Our target is a bacterial AbiEi antitoxin C-terminal domain-containing protein.

Here is the target sequence: MAPTTTEQVLDLVEKAGVFRPRELDSYGIPREYLVRLCRKGLVRRVARGLYTFVDSDVSEHLSLAEASKKIPHGVICLLSALRFYGLTTQAPFEVWVAVDVKARKPRSDGLPLRIVRFSGAALRSGVEDQLIQGVKVRVYSPAKTVADCFKYRNKTGLDVALEALRECWRERRCTMDDLWRYAKICRVSNVMRPYLESLP

And here is the starting minibinder: MSKEQKEFIEMLENYLYARIQFRKKMKELEKKGDEKSLKELYSLFLSLRAYFAKGKYKEFMKVYKKFLKFIKQ

Co-folded model of the target and the binder:
Amino acid sequence: MAPTTTEQVLDLVEKAGVFRPRELDSYGIPREYLVRLCRKGLVRRVARGLYTFVDSDVSEHLSLAEASKKIPHGVICLLSALRFYGLTTQAPFEVWVAVDVKARKPRSDGLPLRIVRFSGAALRSGVEDQLIQGVKVRVYSPAKTVADCFKYRNKTGLDVALEALRECWRERRCTMDDLWRYAKICRVSNVMRPYLESLP
Amino acid sequence: MSKEQKEFIEMLENYLYARIQFRKKMKELEKKGDEKSLKELYSLFLSLRAYFAKGKYKEFMKVYKKFLKFIKQ
């Protein structure tokens, strides 16, 4: 590799918040190598077609605890909740936090946060307390998280919502009653129905 | 792959790993207040970074082995 190429990759590693596989192609790095880097925990997929270089192998669960301290009334949701329960192959670099629609804009202070706004029953239903490194972390239950993913399918992808549903069901992490209850609360019953009725 | 491409990929993988371990060890040593070890850690990592940027595989790998021994302490 030419010295210019190595210097350019170093710049990518140090300044990139996220990158696309195409950016690695321009440096002669095979796309197959990206899978290897992810398996080794050196790169993390943060969304469809988006990756980030890992800065630390400190558990992303510690990032959840930090986010909960910064946003005491926030609830860990969507991709971050899915990752917490092991219901996705996604590894978000931002911590997804649900807050009330009227809540003041939270400060990140260096922690990458993705804020979504819920209200009423959609905000308050299915919240569970988890203890991470001595910090109480509020996280939506697996079933509620699945319903949220269907509601946010245009942002996070229908494929992510379907993977979460199948894994949650296969691993017996949710009940059909809970799935229907949260689908109703999140107003995604019609969207979820064909997939709920096709579960084995 | 060519020999040069294989060496580049190895350096990249090792640099990414070293970057993670550098931040972990830095936090550990800062909590201990071990300023002498912090200076050595920075020196090793900056050398790794410099050799990676220059594409100097043999020099990079020599410092990388020292770095690995250091972080295992």

Every structure and outcome that follows is a computed prediction, and none has been measured.

We begin with Q5E and E13R, in the binder's first helix. Gln5 hydrogen-bonds to the backbone of target Gly28, while Glu13 hydrogen-bonds to target Tyr33 and forms salt bridges with Arg36 and Lys40. The variant ranks far lower than the starting design, which remains our baseline. It cannot be placed reliably on the target, plausibly because a positive arginine would face two positive side chains.

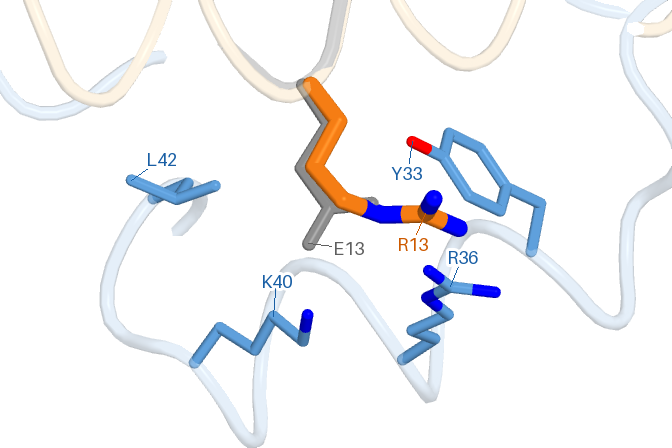
E13R is overlaid on the earlier pose, with the old side chain gray, the new one orange, and target Tyr33, Arg36, Lys40 and Leu42 blue. Only one of the repeated predictions is pictured each time, with dashes for its possible hydrogen bonds; the text follows the consensus of the predictions, so the two can differ.

The next step makes R19W and I20Y, further along that helix. Arg19 lies against target Val13 and pairs with Asp55, and Ile20 touches target Val54. Together the changes are predicted to impair binding greatly. No dependable arrangement emerges; two bulky rings may be too much beside this target loop.

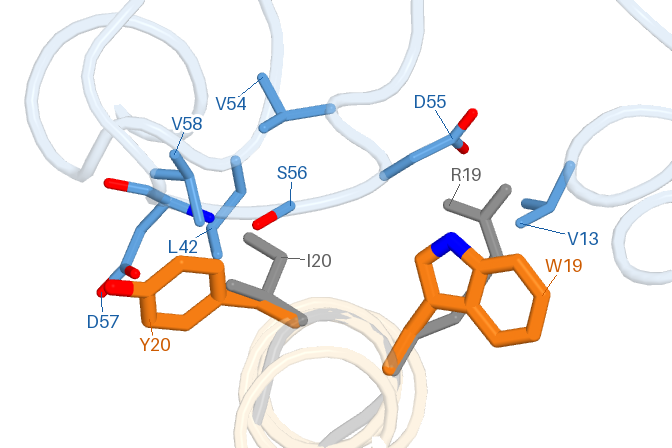
R19W and I20Y are overlaid on the earlier pose near target Val13, Val54 and Asp55.

Now take Y17E and R19H. Binder Tyr17 only grazes target Leu42, and Arg19 has its salt bridge to target Asp55. This design ranks higher and becomes the baseline. The binder shifts, with Glu17 resting on target Leu42 and His19 fitting against target Asp55, Ser56, Val58 and Ser59, hydrogen-bonding to that last serine. Binder Phe22 and Arg23 also reach target Val58, although Tyr15 loses its hydrogen bond to target Glu14. A compact polar ring may suit this spot better than a long arginine, but either change could contribute.

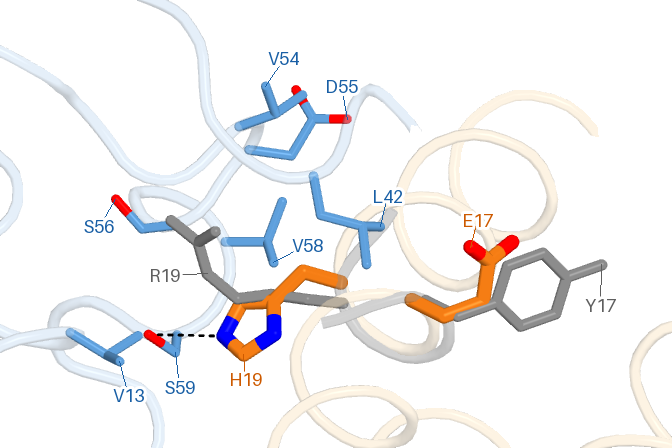
R19H and Y17E appear near target Leu42, Asp55 and Ser59, with the old binder overlaid on the new pose.

In the second helix we have Y42L and L46K. The binder's Tyr42 touches target Gln133, and its Leu46 sits against target Leu62 and Glu66. The result is far inferior by the score. Neither new residue keeps a lasting contact. Leucine probably lacks the tyrosine's reach, and lysine may be a poor neighbor for target Leu62, even with an acid nearby.

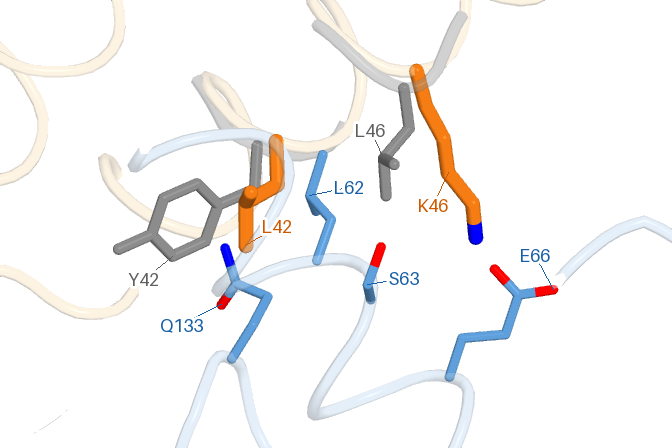
Y42L and L46K are shown with target Leu62, Ser63, Glu66 and Gln133.

The following step combines E13A, E17K, R23M and K54H. In the first helix, Glu13 pairs with target Arg36 and Lys40, Glu17 touches target Leu42, and Arg23 pairs with target Asp55 and Asp57. Lys54, in the second, brushes target Thr6. The combination ranks far lower. Its placement is uncertain, and removing the charges behind two sets of salt bridges is a likely cause.

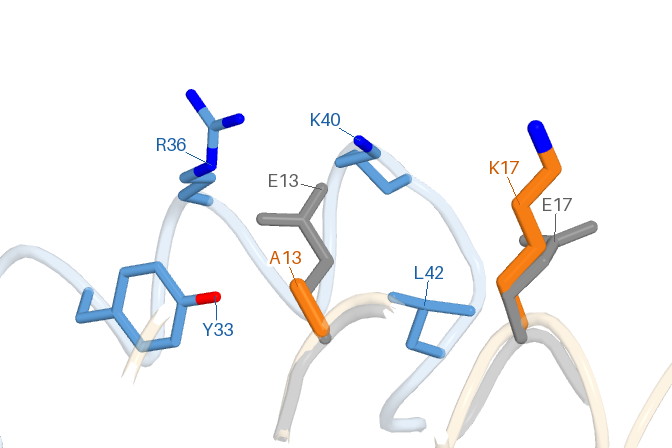
E13A and E17K are overlaid on the earlier pose beside target Tyr33, Arg36, Lys40 and Leu42.

Next come I9M and F22Y in the first helix, with L46M and A50E in the second. Ile9 touches target Tyr33, Phe22 meets target Val58, Leu46 rests on target Leu62 and Glu66, and Ala50 skims target Gly110. This set is predicted to improve binding greatly, and all four changes enter the baseline.

Tyr22 keeps target Val58, adds Leu62 and Gln133, and hydrogen-bonds to the Gln133 backbone. Met9 adds target Ile29, Met46 keeps the leucine's partners, and Glu50 makes no consistent contact. Binder Met26 also settles against target Gln133 and Gly134. The tyrosine hydroxyl may fasten the helix to that loop, though this step cannot separate its effect from the others.

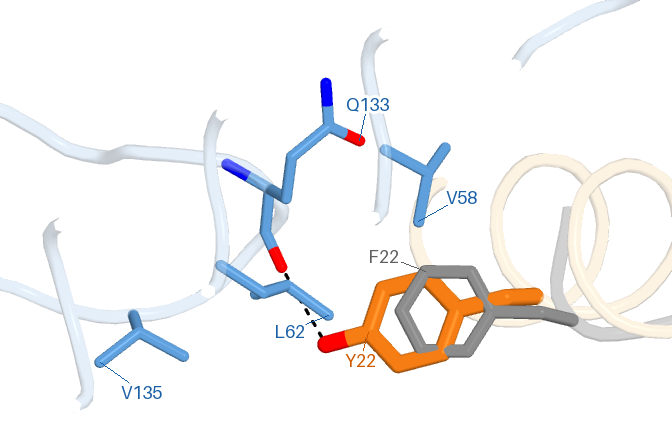
F22Y is shown with target Val58, Leu62, Gln133 and Val135.

From there we try F8I and R49H, one in each helix. Phe8 lies across target Thr6, Val9 and Ile29, while Arg49 touches target Leu10 and forms a salt bridge with Glu14. The variant ranks lower. Ile8 reaches only target Thr5 and Thr6, and His49 keeps target Leu10 but trades the salt bridge for a hydrogen bond. Less hydrophobic coverage and the lost charge pairing could each matter.

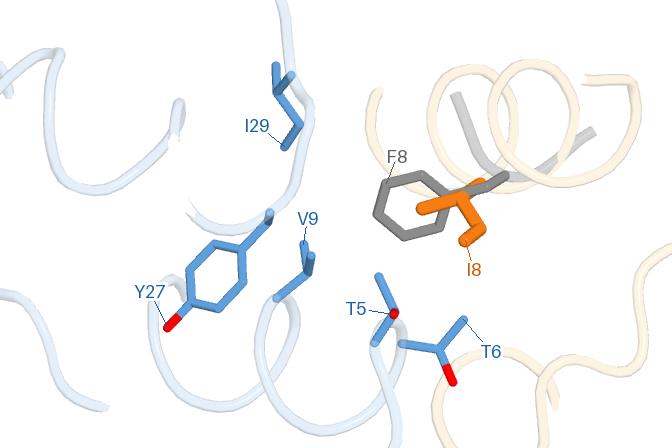
F8I is shown among target Thr5, Thr6, Val9 and Ile29.

Consider now L12S, E13D, F52W and A53N. Leu12 touches target Ile29, and Glu13 holds target Tyr33, Arg36 and Lys40. In the second helix, Phe52 covers target Val9 and Leu10, and both its backbone and that of binder Ala53 hydrogen-bond to target Thr6. By the score, this design is far inferior. With no trustworthy complex to inspect, we can only suspect that aspartate falls short, serine gives up hydrophobic contact, or tryptophan crowds the target helix.

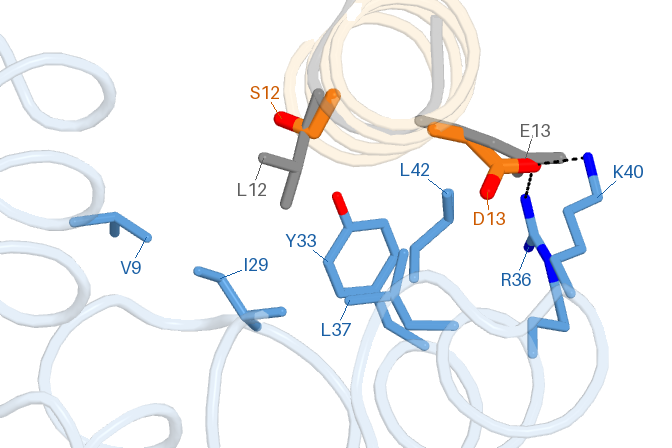
E13D and L12S are shown near target Ile29, Tyr33, Arg36 and Lys40.

Another step puts two glutamines in the first helix, H19Q and M26Q. His19 nestles between target Asp55 and Ser59, and Met26 lies on target Gln133 and Gly134. The pair is predicted to impair binding severely. Both glutamines make only glancing contact, and the hydrogen bond to target Ser59 is gone. Polarity alone seems not to replace the histidine ring, and the methionine's packing may be missed too.

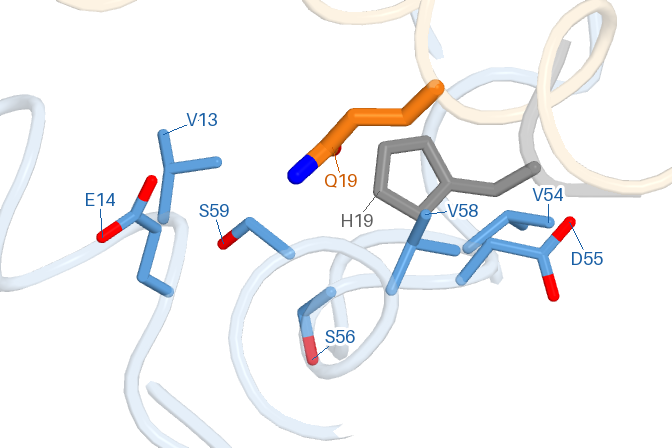
H19Q is shown with target Asp55, Ser56, Val58 and Ser59.

What about Y15F and Y42G? Tyr15, in the first helix, touches target Leu10. Tyr42, in the second, now contacts target Leu62, Ala65, Lys69 and Val135 and hydrogen-bonds to Glu66. This variant ranks far lower. Phe15 still touches target Leu10, but Gly42 has no stable partner, and binder His19 loses target Val58 and Ser59. Removing the large side chain at 42 looks the likelier cause, and glycine may also loosen the helix.

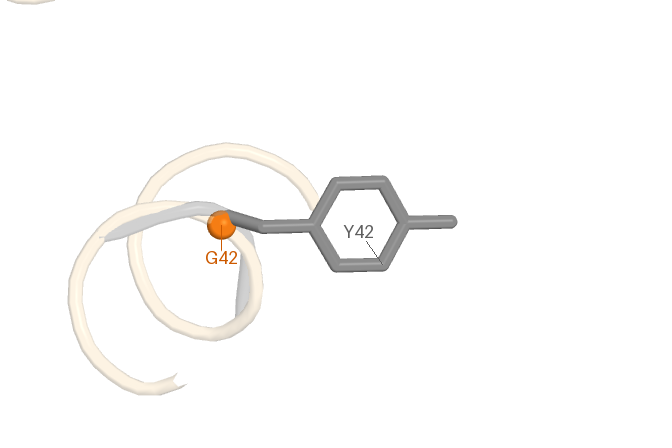
Y42G is shown with the old binder overlaid on the new pose.

With Y15R and F52I, we change two rings that meet target Leu10 from different helices, with Phe52 also covering target Val9. The design is far inferior by the score. Its position on the target is unresolved. A charge and a smaller, branched side chain presumably cover this hydrophobic patch poorly.

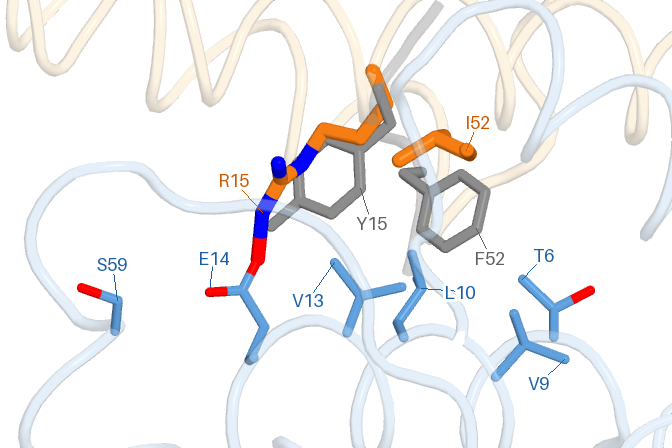
F52I and Y15R are shown near target Thr6, Val9, Leu10 and Glu14.

We turn to M9F, E13I, H19R and E30K, all in the first helix. Met9 touches target Ile29 and Tyr33, Glu13 pairs with target Arg36 and Lys40, His19 bonds to target Ser59, and Glu30 touches target Leu131 and bonds to the Gly134 backbone. These changes are predicted to impair binding greatly. Phe9 still packs, but Ile13 merely touches target Lys40, and Lys30 disengages. Arg19 bonds to the backbone of target Val54 without recovering its original salt bridge. The loss of polar anchors along the helix probably adds up.

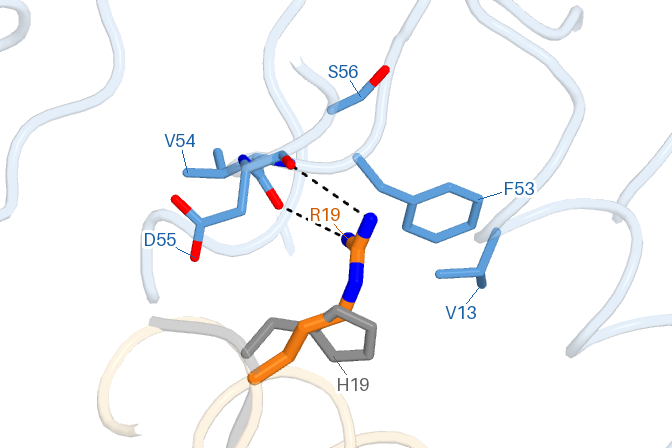
H19R appears near target Val54, Asp55 and Ser56, with the old binder overlaid on the new pose.

Then we have E13S, Y22L, E30Y and Y42M. Each old residue makes a hydrogen bond: Glu13 to target Tyr33, Tyr22 to target Gln133, Glu30 to target Gly134, and Tyr42 to target Glu66. The design ranks far lower. No convincing complex forms, perhaps because leucine and methionine cannot replace the tyrosine hydroxyls and serine cannot form salt bridges.

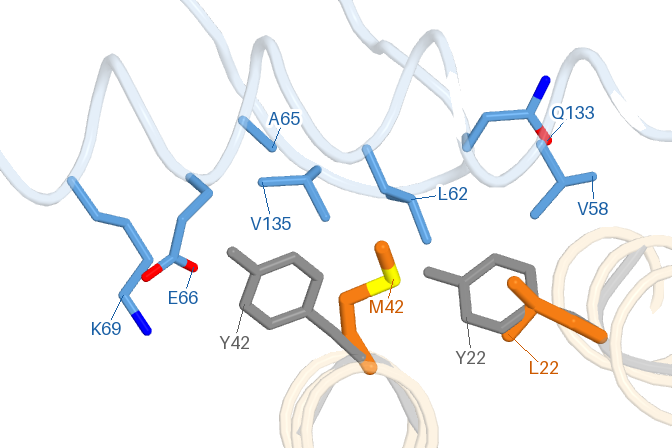
Y42M and Y22L are overlaid on the earlier pose near target Leu62, Glu66 and Gln133.

The next changes, F45Q and M46H, are neighbors in the second helix. Phe45 leans on target Val58, Ser59 and Leu62, and Met46 on target Leu62 and Glu66. This pair is far inferior by the score. Neither replacement stays in contact, and binder His19 loses its bond to target Ser59. That suggests this face of the target helix needs nonpolar partners, which may also steady nearby hydrogen bonds.

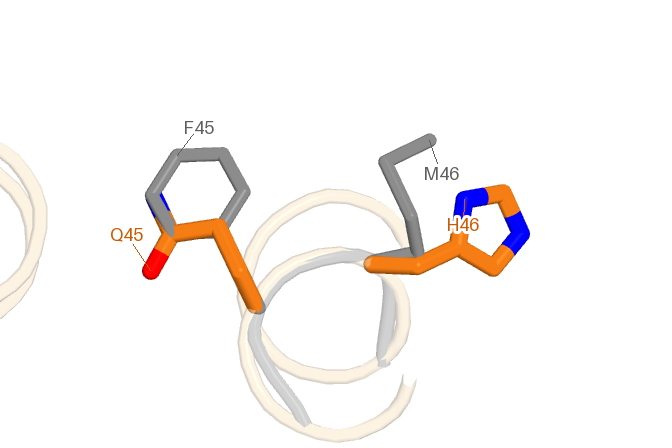
M46H and F45Q are shown with the old binder overlaid on the new pose.

Now comes a step with I20K, M26Q, E30N and F45N. Ile20 touches target Val54 and Asp55, Met26 and Glu30 meet the loop around target Gly134, and Phe45 covers target Val58 and Leu62. It ranks far lower than the baseline. Lys20 only skims the target, the other three lose their hold, and binder His19 slips from target Asp55 and Ser56. Making three hydrophobic side chains polar likely removes too much packing.

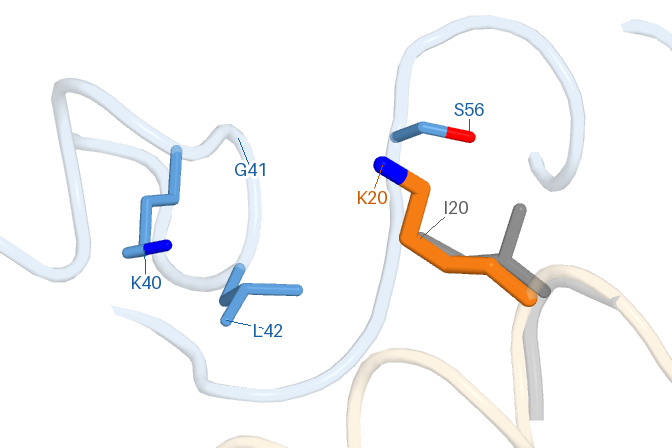
I20K appears near target Lys40, Gly41, Leu42 and Ser56, with the old binder overlaid on the new pose.

Take next Q5V, H19S, Y22L and L38H. Gln5, His19 and Tyr22 hydrogen-bond to target Gly28, Ser59 and Gln133 respectively, while Leu38, in the second helix, just reaches target Gly134. The set is predicted to impair binding severely. The binder moves, Ser19 grazes target Ser56, and the other new residues find no regular partner. The smaller side chains at 19 and 22 probably cannot span the gaps that the rings fill.

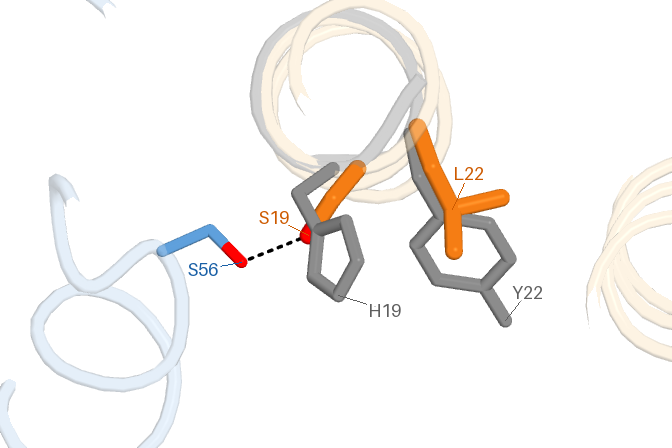
H19S and Y22L appear with target Ser56, with the old binder overlaid on the new pose.

Within the first helix we try M9R, H19R, I20V and Y22F. Met9 lies on target Ile29 and Tyr33, Ile20 on target Val54 and Asp55, and His19 and Tyr22 bond to target Ser59 and Gln133. The variant is far inferior by the score. It has no reliable placement, so contacts cannot explain the result. It does reverse two earlier changes and put a charge at a hydrophobic contact, any of which might hurt.

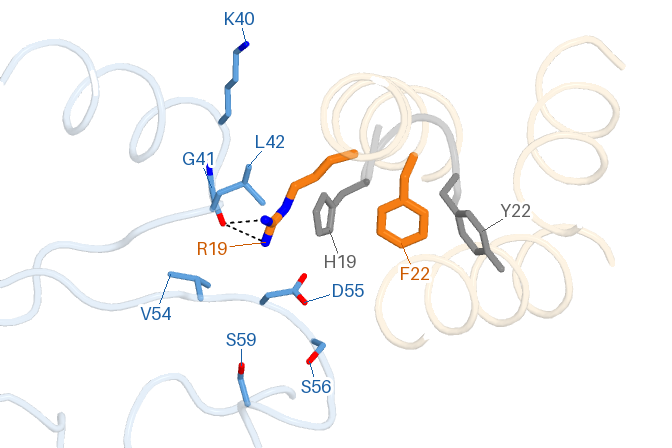
H19R and Y22F are shown with target Val54, Asp55, Ser56 and Ser59.

Another step in that helix pairs F8W with H19K. Phe8 covers target Thr6, Val9 and Ile29, and His19 sits against target Asp55, Ser56, Val58 and Ser59. The design ranks far lower. Trp8 keeps target Val9 and Ile29 and hydrogen-bonds to Thr6, but Lys19 touches only target Val13 and Ser56. The binder shifts, and Tyr22 loses target Val58, Leu62 and its bond to Gln133. Either change could move the helix out of position.

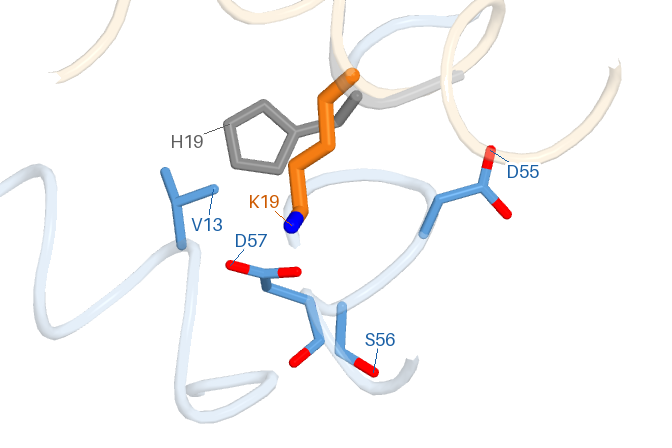
H19K appears near target Val13, Asp55, Ser56 and Asp57, with the old binder overlaid on the new pose.

The best design overall is therefore the baseline from the sixth step, carrying I9M, Y17E, R19H, F22Y, L46M and A50E. It ranks far higher than the start, and its interface is predicted with confidence.

Here is its sequence: MSKEQKEFMEMLENYLEAHIQYRKKMKELEKKGDEKSLKELYSLFMSLREYFAKGKYKEFMKVYKKFLKFIKQ

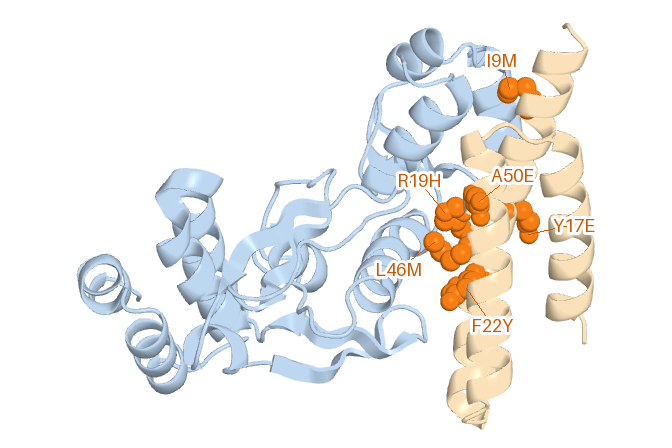
The whole final complex shows the target in pale blue and the binder in pale orange, with side chains that differ from the start as orange spheres.

So what does this target want? Every step changes several residues, so the preferences at single positions are inferences. The predictions favor hydrophobic coverage of target Val9, Leu10 and Ile29 by binder Phe8, Met9, Leu12, Tyr15 and Phe52, and of target Val58 and Leu62 by binder Phe45 and Met46. Binder Leu16, never varied, lies against target Val13, Leu37, Leu42 and Phe53.

Around that packing they favor matched charges: binder Glu13 facing target Arg36 and Lys40, Arg23 facing target Asp55 and Asp57, and Arg49 facing target Glu14. They also favor rings that both pack and hydrogen-bond, with binder His19 at target Ser59, Tyr22 at target Gln133 and Tyr42 at target Glu66, while binder Met26 and Glu30 hold the loop around target Gly134.

In the binder, the predictions argue against shortening, neutralizing or reversing the charge of Glu13, replacing His19, shrinking the interface aromatics, and putting polar side chains at positions 20, 26, 45 and 46.